Mutational analysis of a minibinder against a Brevundimonas LprI family protein

The target is a lysozyme inhibitor LprI family protein from Brevundimonas.

Target sequence: MLIAALLASTVAVAGPDGCEDAVSTVDISACLSGQLERESDRMDSYFAAVIARADELGDRIVGADGPEVVEALQLSQSAWLAYRDAECSATYAWWSDGTIRGPNTLQCRIDLTRERTRHLWSAYLTHADSSPPVLPEPSSPAP

Starting minibinder sequence: SAERDAELEAELQALRAQAERLAQSVSEEALRGQDEILPRLIQVHEEAEDPRLFSQIRDSAMALAQTIVERRRELRAQQ

A model of the two together, with the target as the first chain:
């Protein structure tokens, strides 16, 4: 006799970033903190590539100032970090008395960081003429 | 897989060593070589599953990008 309960117990449930096996809010938060670190590291790598490419513009374009572009990008990244903190603080406030307040805040940060990495790639690491991108498109989380 | 992550770790260490060798020179050829390493570091990050590699790749990418900027400016000043 095949039992549907066995299939449910053996099927990997899609969950946030591989944290589906965590059972307590403490364990979920610890797992999500690790994923945020992974996504932050990935964003930082892409941003480093953006900075290197921006500095090159000063060598290639008459009137371009690579150091000014680099400074603007650094300001943009700092402003984005402040935006992420503010947006996810609103998420924290929204769940004022729920046990999922912590995990939802961490997921907010993860999601925004992934979006930022993709934006950095799309805006600065591709070519307008549809040539292959300077760097690979950042992977999306599994469905 | 563990086999794939071991190959990626070896590639990361080879890329680090190559970047260190190229950083010894201030020339357009060395700079082009450094520029070519950065995309491969990002690709290793996208393919890796081992969390220990992520911070190493980030550190390598940041250091390489800073070196690229520094060497390009030095080359510019020699002209």
């Amino acid at each position: 006799m095949l039992i549907a309960a066995l299939l449910a117990s053996t099927v990997a449930v899609a969950g946030p970033d591989g944290c589906e096996d965590a059972v307590s809010t403490v364990d979920i938060s610890a797992c999500l903190s690790g994923q945020l670190e992974r996504e932050s590291d990935r964003m930082d790598s892409y941003f480093a590539a953006v900075i290197a490419r921006a500095d090159e513009l000063g060598d290639r374009i008459v009137g371009a100032d690579g150091p000014e572009v680099v400074e603007a990008l650094q300001l943009s990244q700092s402003a984005w970090l402040a935006y992420r903190d503010a947006e996810c603080s609103a998420t924290y406030a929204w769940w004022s008395d729920g046990t999922i307040r912590g995990p939802n805040t961490l997921q907010c940060r993860i999601d925004l960081t992934r979006e930022r990495t993709r934006h950095l790639w799309s805006a600065y690491l591709t070519h307008a003429d549809s040539s292959p991108p300077v760097l690979p498109e950042p992977s999306s989380p599994a469905p | 897989s563990a086999e794939r992550d071991a190959e990626l770790e070896a590639e990361l260490q080879a890329l680090r060593a190559q970047a260190e060798r190229l950083a010894q020179s201030v020339s357009e050829e060395a700079l082009r070589g450094q520029d070519e390493i950065l995309p491969r570091l990002i690709q290793v990050h996208e393919e890796a599953e081992d969390p220990r590699l992520f911070s190493q790749i980030r550190d390598s990418a940041m250091a390489l990008a800073q070196t690229i900027v520094e060497r390009r400016r030095e080359l510019r000043a020699q002209q």

All structures and effects on binding described here are computed, not measured.

The R76→Y mutant is predicted to bind the target far less avidly than the template (the best design so far, here the starting binder). Binder R76, on helix 3, forms salt bridges with target D55 and D59. Tyrosine cannot supply that positive charge, which probably explains why the mutant has no reliable pose on the target.

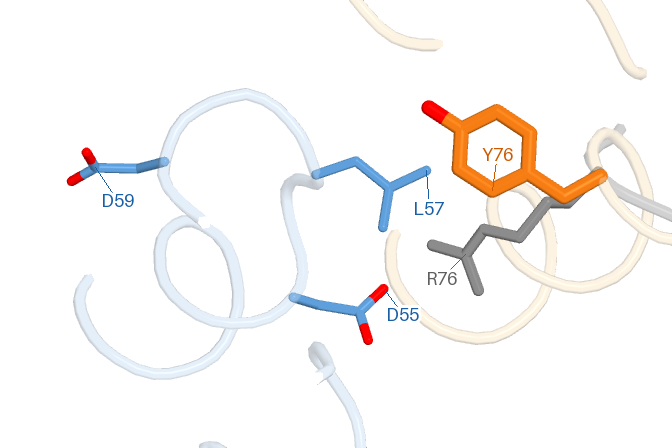
R76→Y near target D55, L57 and D59, with the old side chain in gray, the new one in orange and target residues in blue. Throughout, dashed lines are the polar contacts of just the one model drawn; the description keeps to bonds found in a majority of the models.

For S55→Y/A65→L/V69→L, the predicted verdict is a severely impaired binder. In the template's helix 3, S55 only grazes target D41, while A65 rests against target A48 and V69 against target D55. Every mutation adds bulk, and no convincing complex emerges. Crowding may hold the helix off the surface, although the effect cannot be assigned to one position.

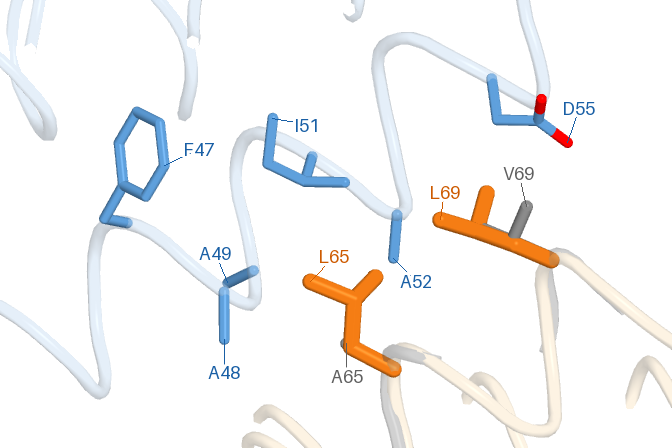
A65→L and V69→L laid onto the template's pose, near target A48, I51, A52 and D55.

The computed effect of R72→D on target engagement is a large reduction. Binder R72 hydrogen-bonds to the backbone of target A52, lies against target D55, E56 and D59, and forms salt bridges with D55 and D59. A short, negative aspartate presumably replaces attraction with repulsion at this acidic patch, and the binding mode becomes uncertain.

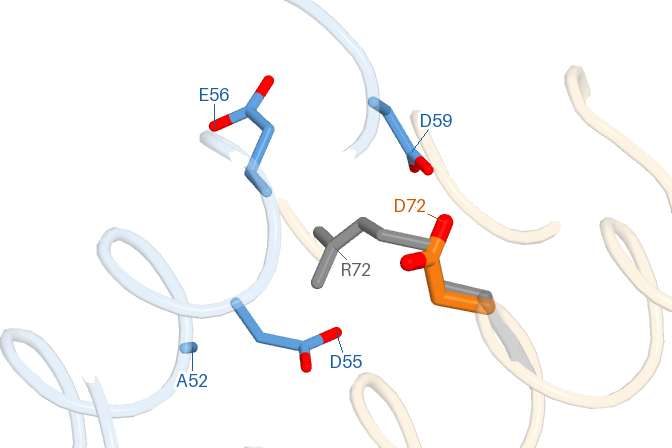
R72→D laid onto the template's pose, with target A52, D55, E56 and D59.

As far as predicted binding goes, H45→S/E46→K/R58→F is highly detrimental. On binder helix 2, H45 touches target D41 and R42, while E46 pairs with target R42 and hydrogen-bonds to target Y46 and S139. On helix 3, R58 forms salt bridges with target D41 and D44. The mutant cannot be placed with confidence. Disrupted charge pairing is a plausible cause, but the individual contributions are unresolved.

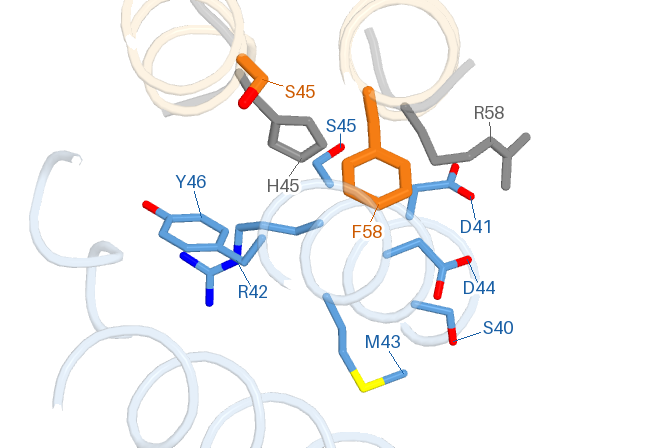
R58→F and H45→S laid onto the template's pose, near target D41, R42, D44 and S45.

A65→W is expected to weaken the complex with the target greatly. The methyl group of binder A65 meets target A48, an alanine pairing that lets helices approach closely. The indole ring probably finds no room there, and no dependable pose results. The earlier mutant containing A65→L is consistent with such a size limit.

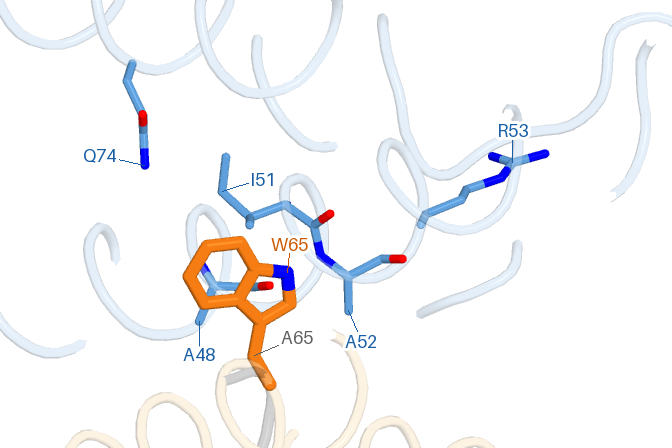
A65→W laid onto the template's pose, near target A48, I51 and A52.

The D35→R/P39→L/R58→K mutant is predicted to bind more avidly than the template, and takes its place. On binder helix 2, D35 sits close to the like-charged target E56, whereas R35 lies against it and forms a salt bridge. P39 touches target L135; L39 reaches target V134 as well, and leucine generally suits a helix better than proline. On helix 3, K58 still contacts target D41 and D44 but keeps the salt bridge only with D41.

Elsewhere, binder L38 shifts from target A49 to A48, binder F54 gains target P143, binder R76 hydrogen-bonds to the backbone of target D55, and binder A61 leaves target S45. Relieved repulsion and wider hydrophobic contact could both contribute, but no mutation is isolated.

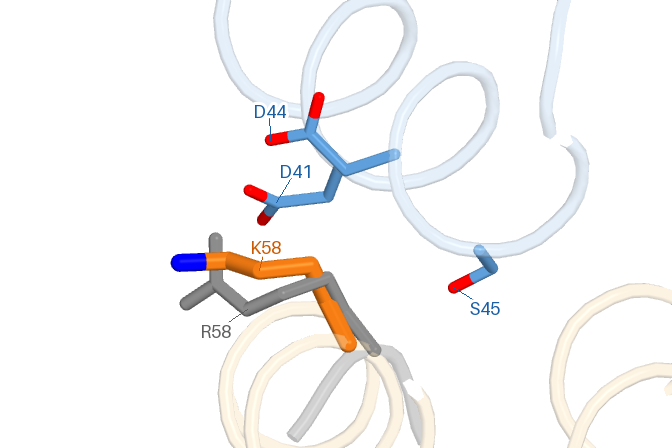
R58→K with target D41, D44 and S45.

For K58→E, the predicted verdict is a strongly impaired binder. Binder K58 lies against target D41 and D44 and pairs with D41. Glutamate would bring another carboxylate to these aspartates, and the model settles on no reliable arrangement. Since arginine and lysine both support a complex, the position appears to need positive charge.

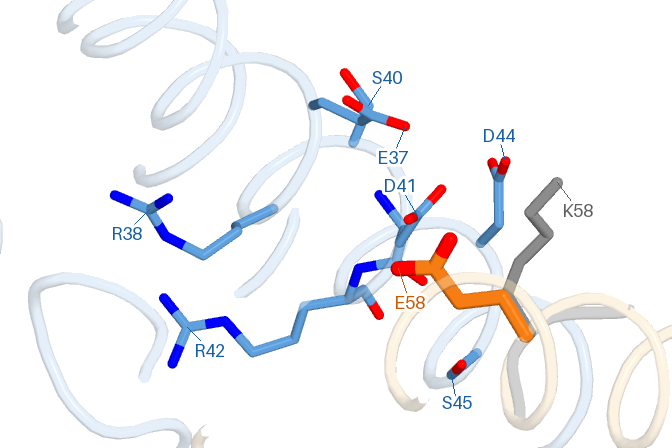
K58→E laid onto the template's pose, near target D41, D44 and S45.

The computed effect of M62→Y on target engagement is a steep decline. Binder M62, on helix 3, rests against target D44. Its flexible side chain can adapt to a narrow space, where a broad, rigid ring may not fit. The mutant yields no trustworthy pose in which to check this.

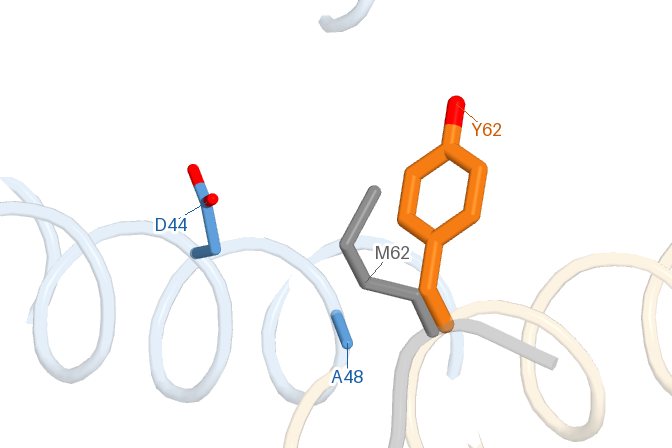
M62→Y with target D44 and A48.

In terms of predicted binding, L39→I/I42→W/M62→F is very detrimental. In the template, L39 covers target V134 and L135, I42 nestles among target S45, Y46, A49 and L135, and M62 meets target D44. The mutant's placement is uncertain. Tryptophan may overfill the space at position 42, and phenylalanine again puts a ring at position 62, but neither can be separated from the change in branching at position 39.

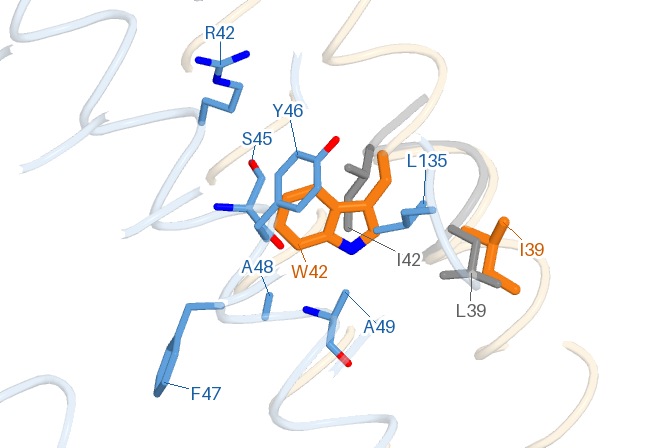
I42→W and L39→I laid onto the template's pose, near target S45, Y46, A49 and L135.

E46→K is expected to destabilize the complex substantially. Binder E46 forms a salt bridge with target R42 and hydrogen-bonds to target S139, including its backbone. Lysine would face the arginine with a like charge, and no credible pose is found. This mutation alone may therefore account for the earlier result with H45→S/E46→K/R58→F, although its partners could also be harmful.

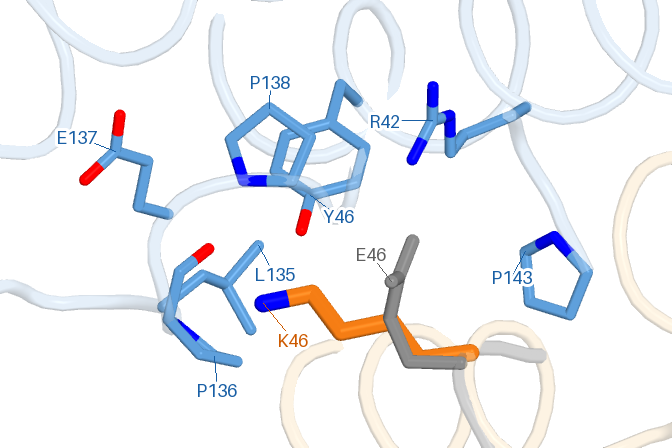
E46→K laid onto the template's pose, near target R42, Y46 and P136.

The A48→V mutant is expected to bind far more avidly than the template, and is carried forward. Binder A48, in the loop between helices 2 and 3, only brushes target P143, whereas V48 makes a backbone hydrogen bond to target R38. Binder F54 also gains contact with target D41, while binder H45 loses target R42. Because the new bond uses the main chain, valine may act by favoring a suitable loop conformation. The contacts do not fully explain so large a gain.

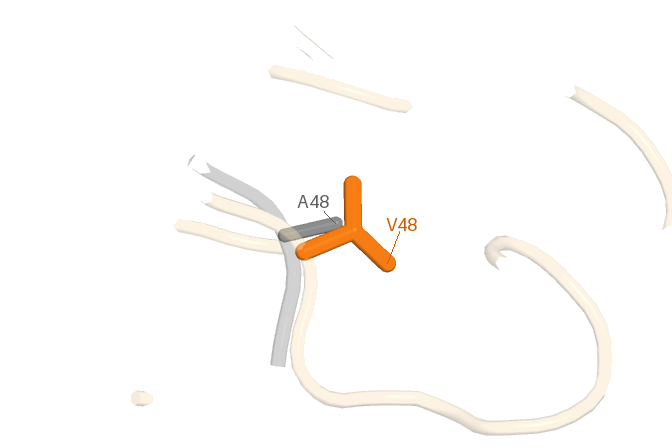
A48→V in the binder, with no target residue close enough to be drawn.

For Q43→E, the predicted verdict is an equivalent binder, and the template keeps Q43. Glutamine and glutamate at this helix 2 position both just skim target L135 and P136. Their similar size and marginal contact probably explain why the added charge matters little.

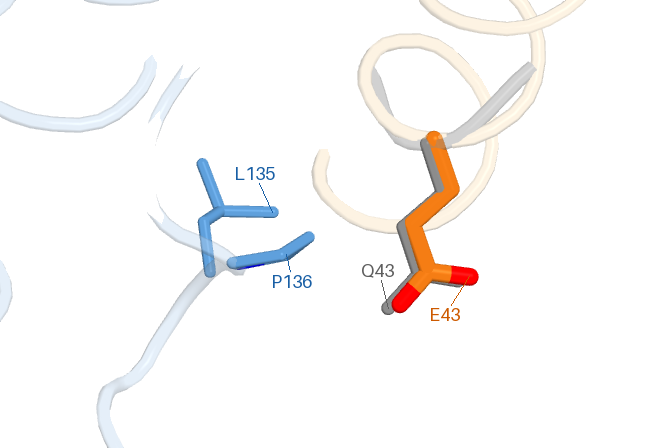
Q43→E with target L135 and P136.

The computed effect of L39→V/E47→I/I68→S on target engagement is a reduction. Binder V39 retains target L135 but no longer reaches V134. I47 on helix 2, like E47, hardly meets target P143. On helix 3, I68 rests on target A52, whereas S68 makes no lasting contact.

Binder L38 moves from target A48 back to A49, and binder Q43 and E46 gain contacts with target P136 and Y46, respectively. However, binder I42 loses target A49, and binder V48 loses its hydrogen bond to target R38. Reduced hydrophobic coverage and the missing loop bond may together outweigh the gains.

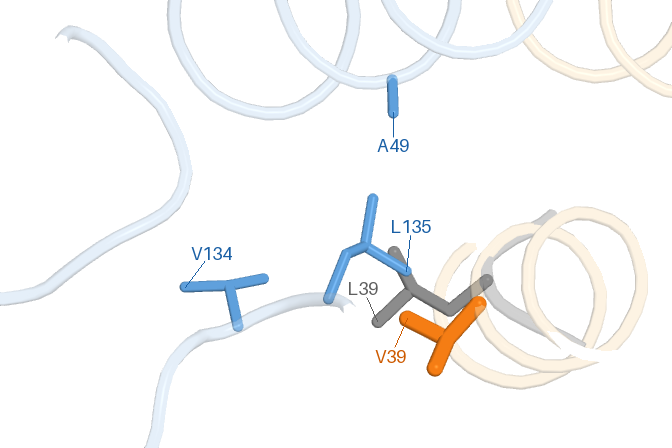
L39→V with target A49, V134 and L135.

As far as predicted binding goes, R35→Y/I42→T/R72→H is markedly detrimental. In the template, R35 pairs with target E56, R72 pairs with target D55 and D59, and I42 sits among target S45, Y46, A49 and L135. Tyrosine and a mostly neutral histidine are poor substitutes in salt bridges, and threonine offers less nonpolar surface. Any of these could underlie the lack of a well-defined complex.

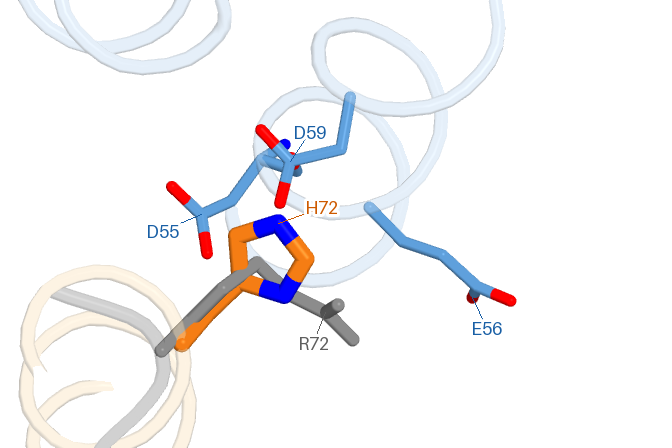
R72→H laid onto the template's pose, with target D55, E56 and D59.

H45→Q is expected to strengthen the complex, and this mutant becomes the template. Binder H45 touches target D41 and hydrogen-bonds to target S45; Q45 keeps only the hydrogen bond. Binder I42 also loses target A49, and binder E46 loses a hydrogen bond to target S139. A flexible amide may fit more easily than a ring, but the contacts themselves do not explain the improvement.

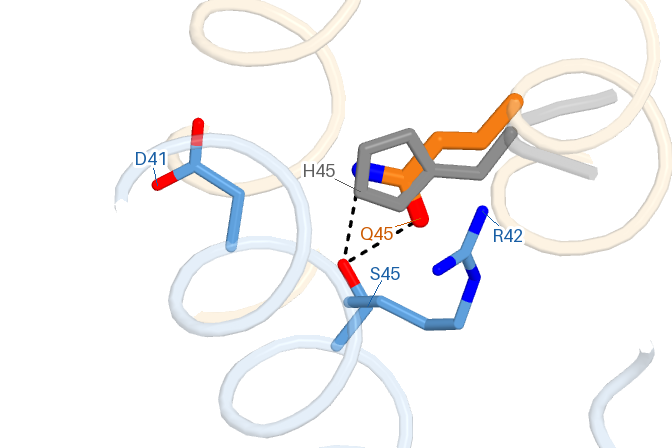
H45→Q with target D41, R42 and S45.

The E49→D/R72→E/R73→H mutant is predicted to bind less avidly than the template. In the binder's loop, E49 grazes target R38, whereas D49 has no stable partner. R72 engages target D55, E56 and D59, but the mutant adopts a different pose, in which E72 hydrogen-bonds to target H127 and touches V134. Binder H73 meets target E56, whereas R73 has no persistent contact in the template. As with R72→D, repulsion from the acidic patch is a plausible cause, though here it is not isolated.

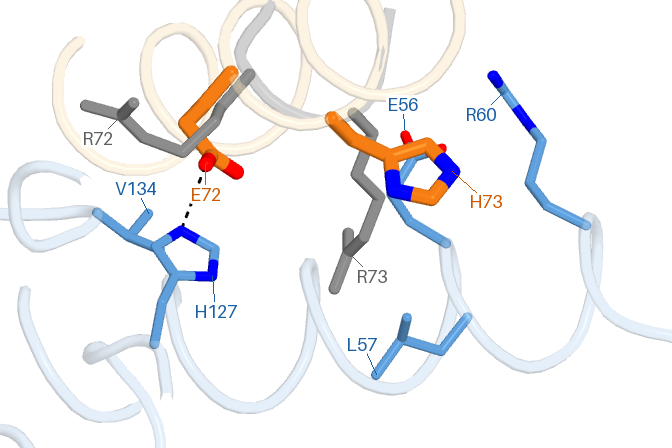
R72→E and R73→H, with the old binder laid onto the new pose, near target E56, H127 and V134.

For M62→L, the predicted verdict is an equivalent binder, and M62 is retained. Leucine rests against target D44 just as methionine does. Alongside the tyrosine and phenylalanine mutants, this suggests that the position accepts a medium-sized aliphatic side chain more readily than an aromatic one.

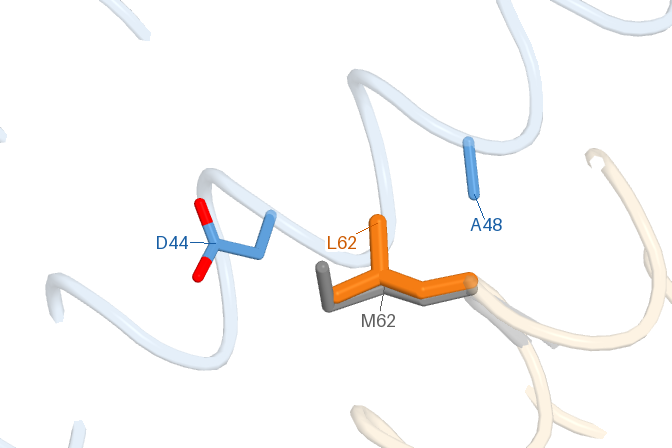
M62→L with target D44 and A48.

The best design overall carries D35→R/P39→L/H45→Q/A48→V/R58→K. It is predicted to bind far better than the starting binder, with a confidently modelled interface.

Final minibinder sequence: SAERDAELEAELQALRAQAERLAQSVSEEALRGQREILLRLIQVQEEVEDPRLFSQIKDSAMALAQTIVERRRELRAQQ

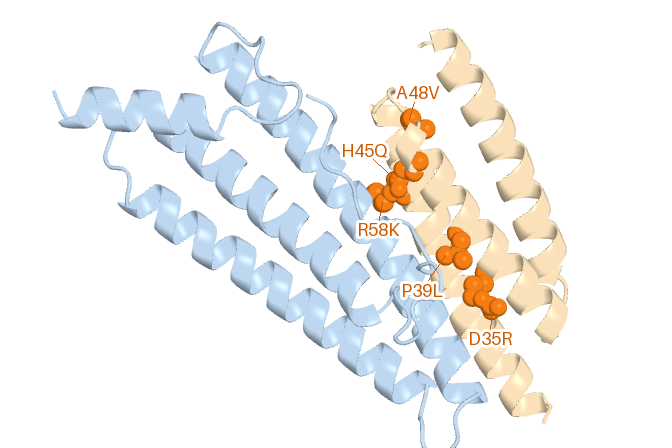
The final complex, with the target in pale blue, the binder in pale orange and side chains that differ from the start as orange spheres.

The predictions favor a binder whose charges complement the target's helical surface. They call for arginine at binder positions 72 and 76, facing target D55 and D59, a basic residue at 58, facing target D41, and glutamate at 46, facing target R42. Arginine at 35, opposite target E56, and leucine at 39, over target V134 and L135, also appear favorable, although both enter as part of a combined change.

Between these charges, the models favor closely fitted nonpolar side chains: binder I42 against target S45, Y46 and L135, binder A65 against target A48, and methionine or leucine at 62 against target D44. Binder L38, F54 and V69 add further packing. Single mutations support valine at binder position 48, whose backbone bonds to target R38, and glutamine at 45, which bonds to target S45, while the peripheral position 43 accepts glutamine or glutamate. The changes predicted to be worth avoiding are charge reversals at 46, 58 and 72, loss of the charge at 76, aromatic rings at 62 and 65 and, less certainly, altering the size of I42 or shortening L39 and I68.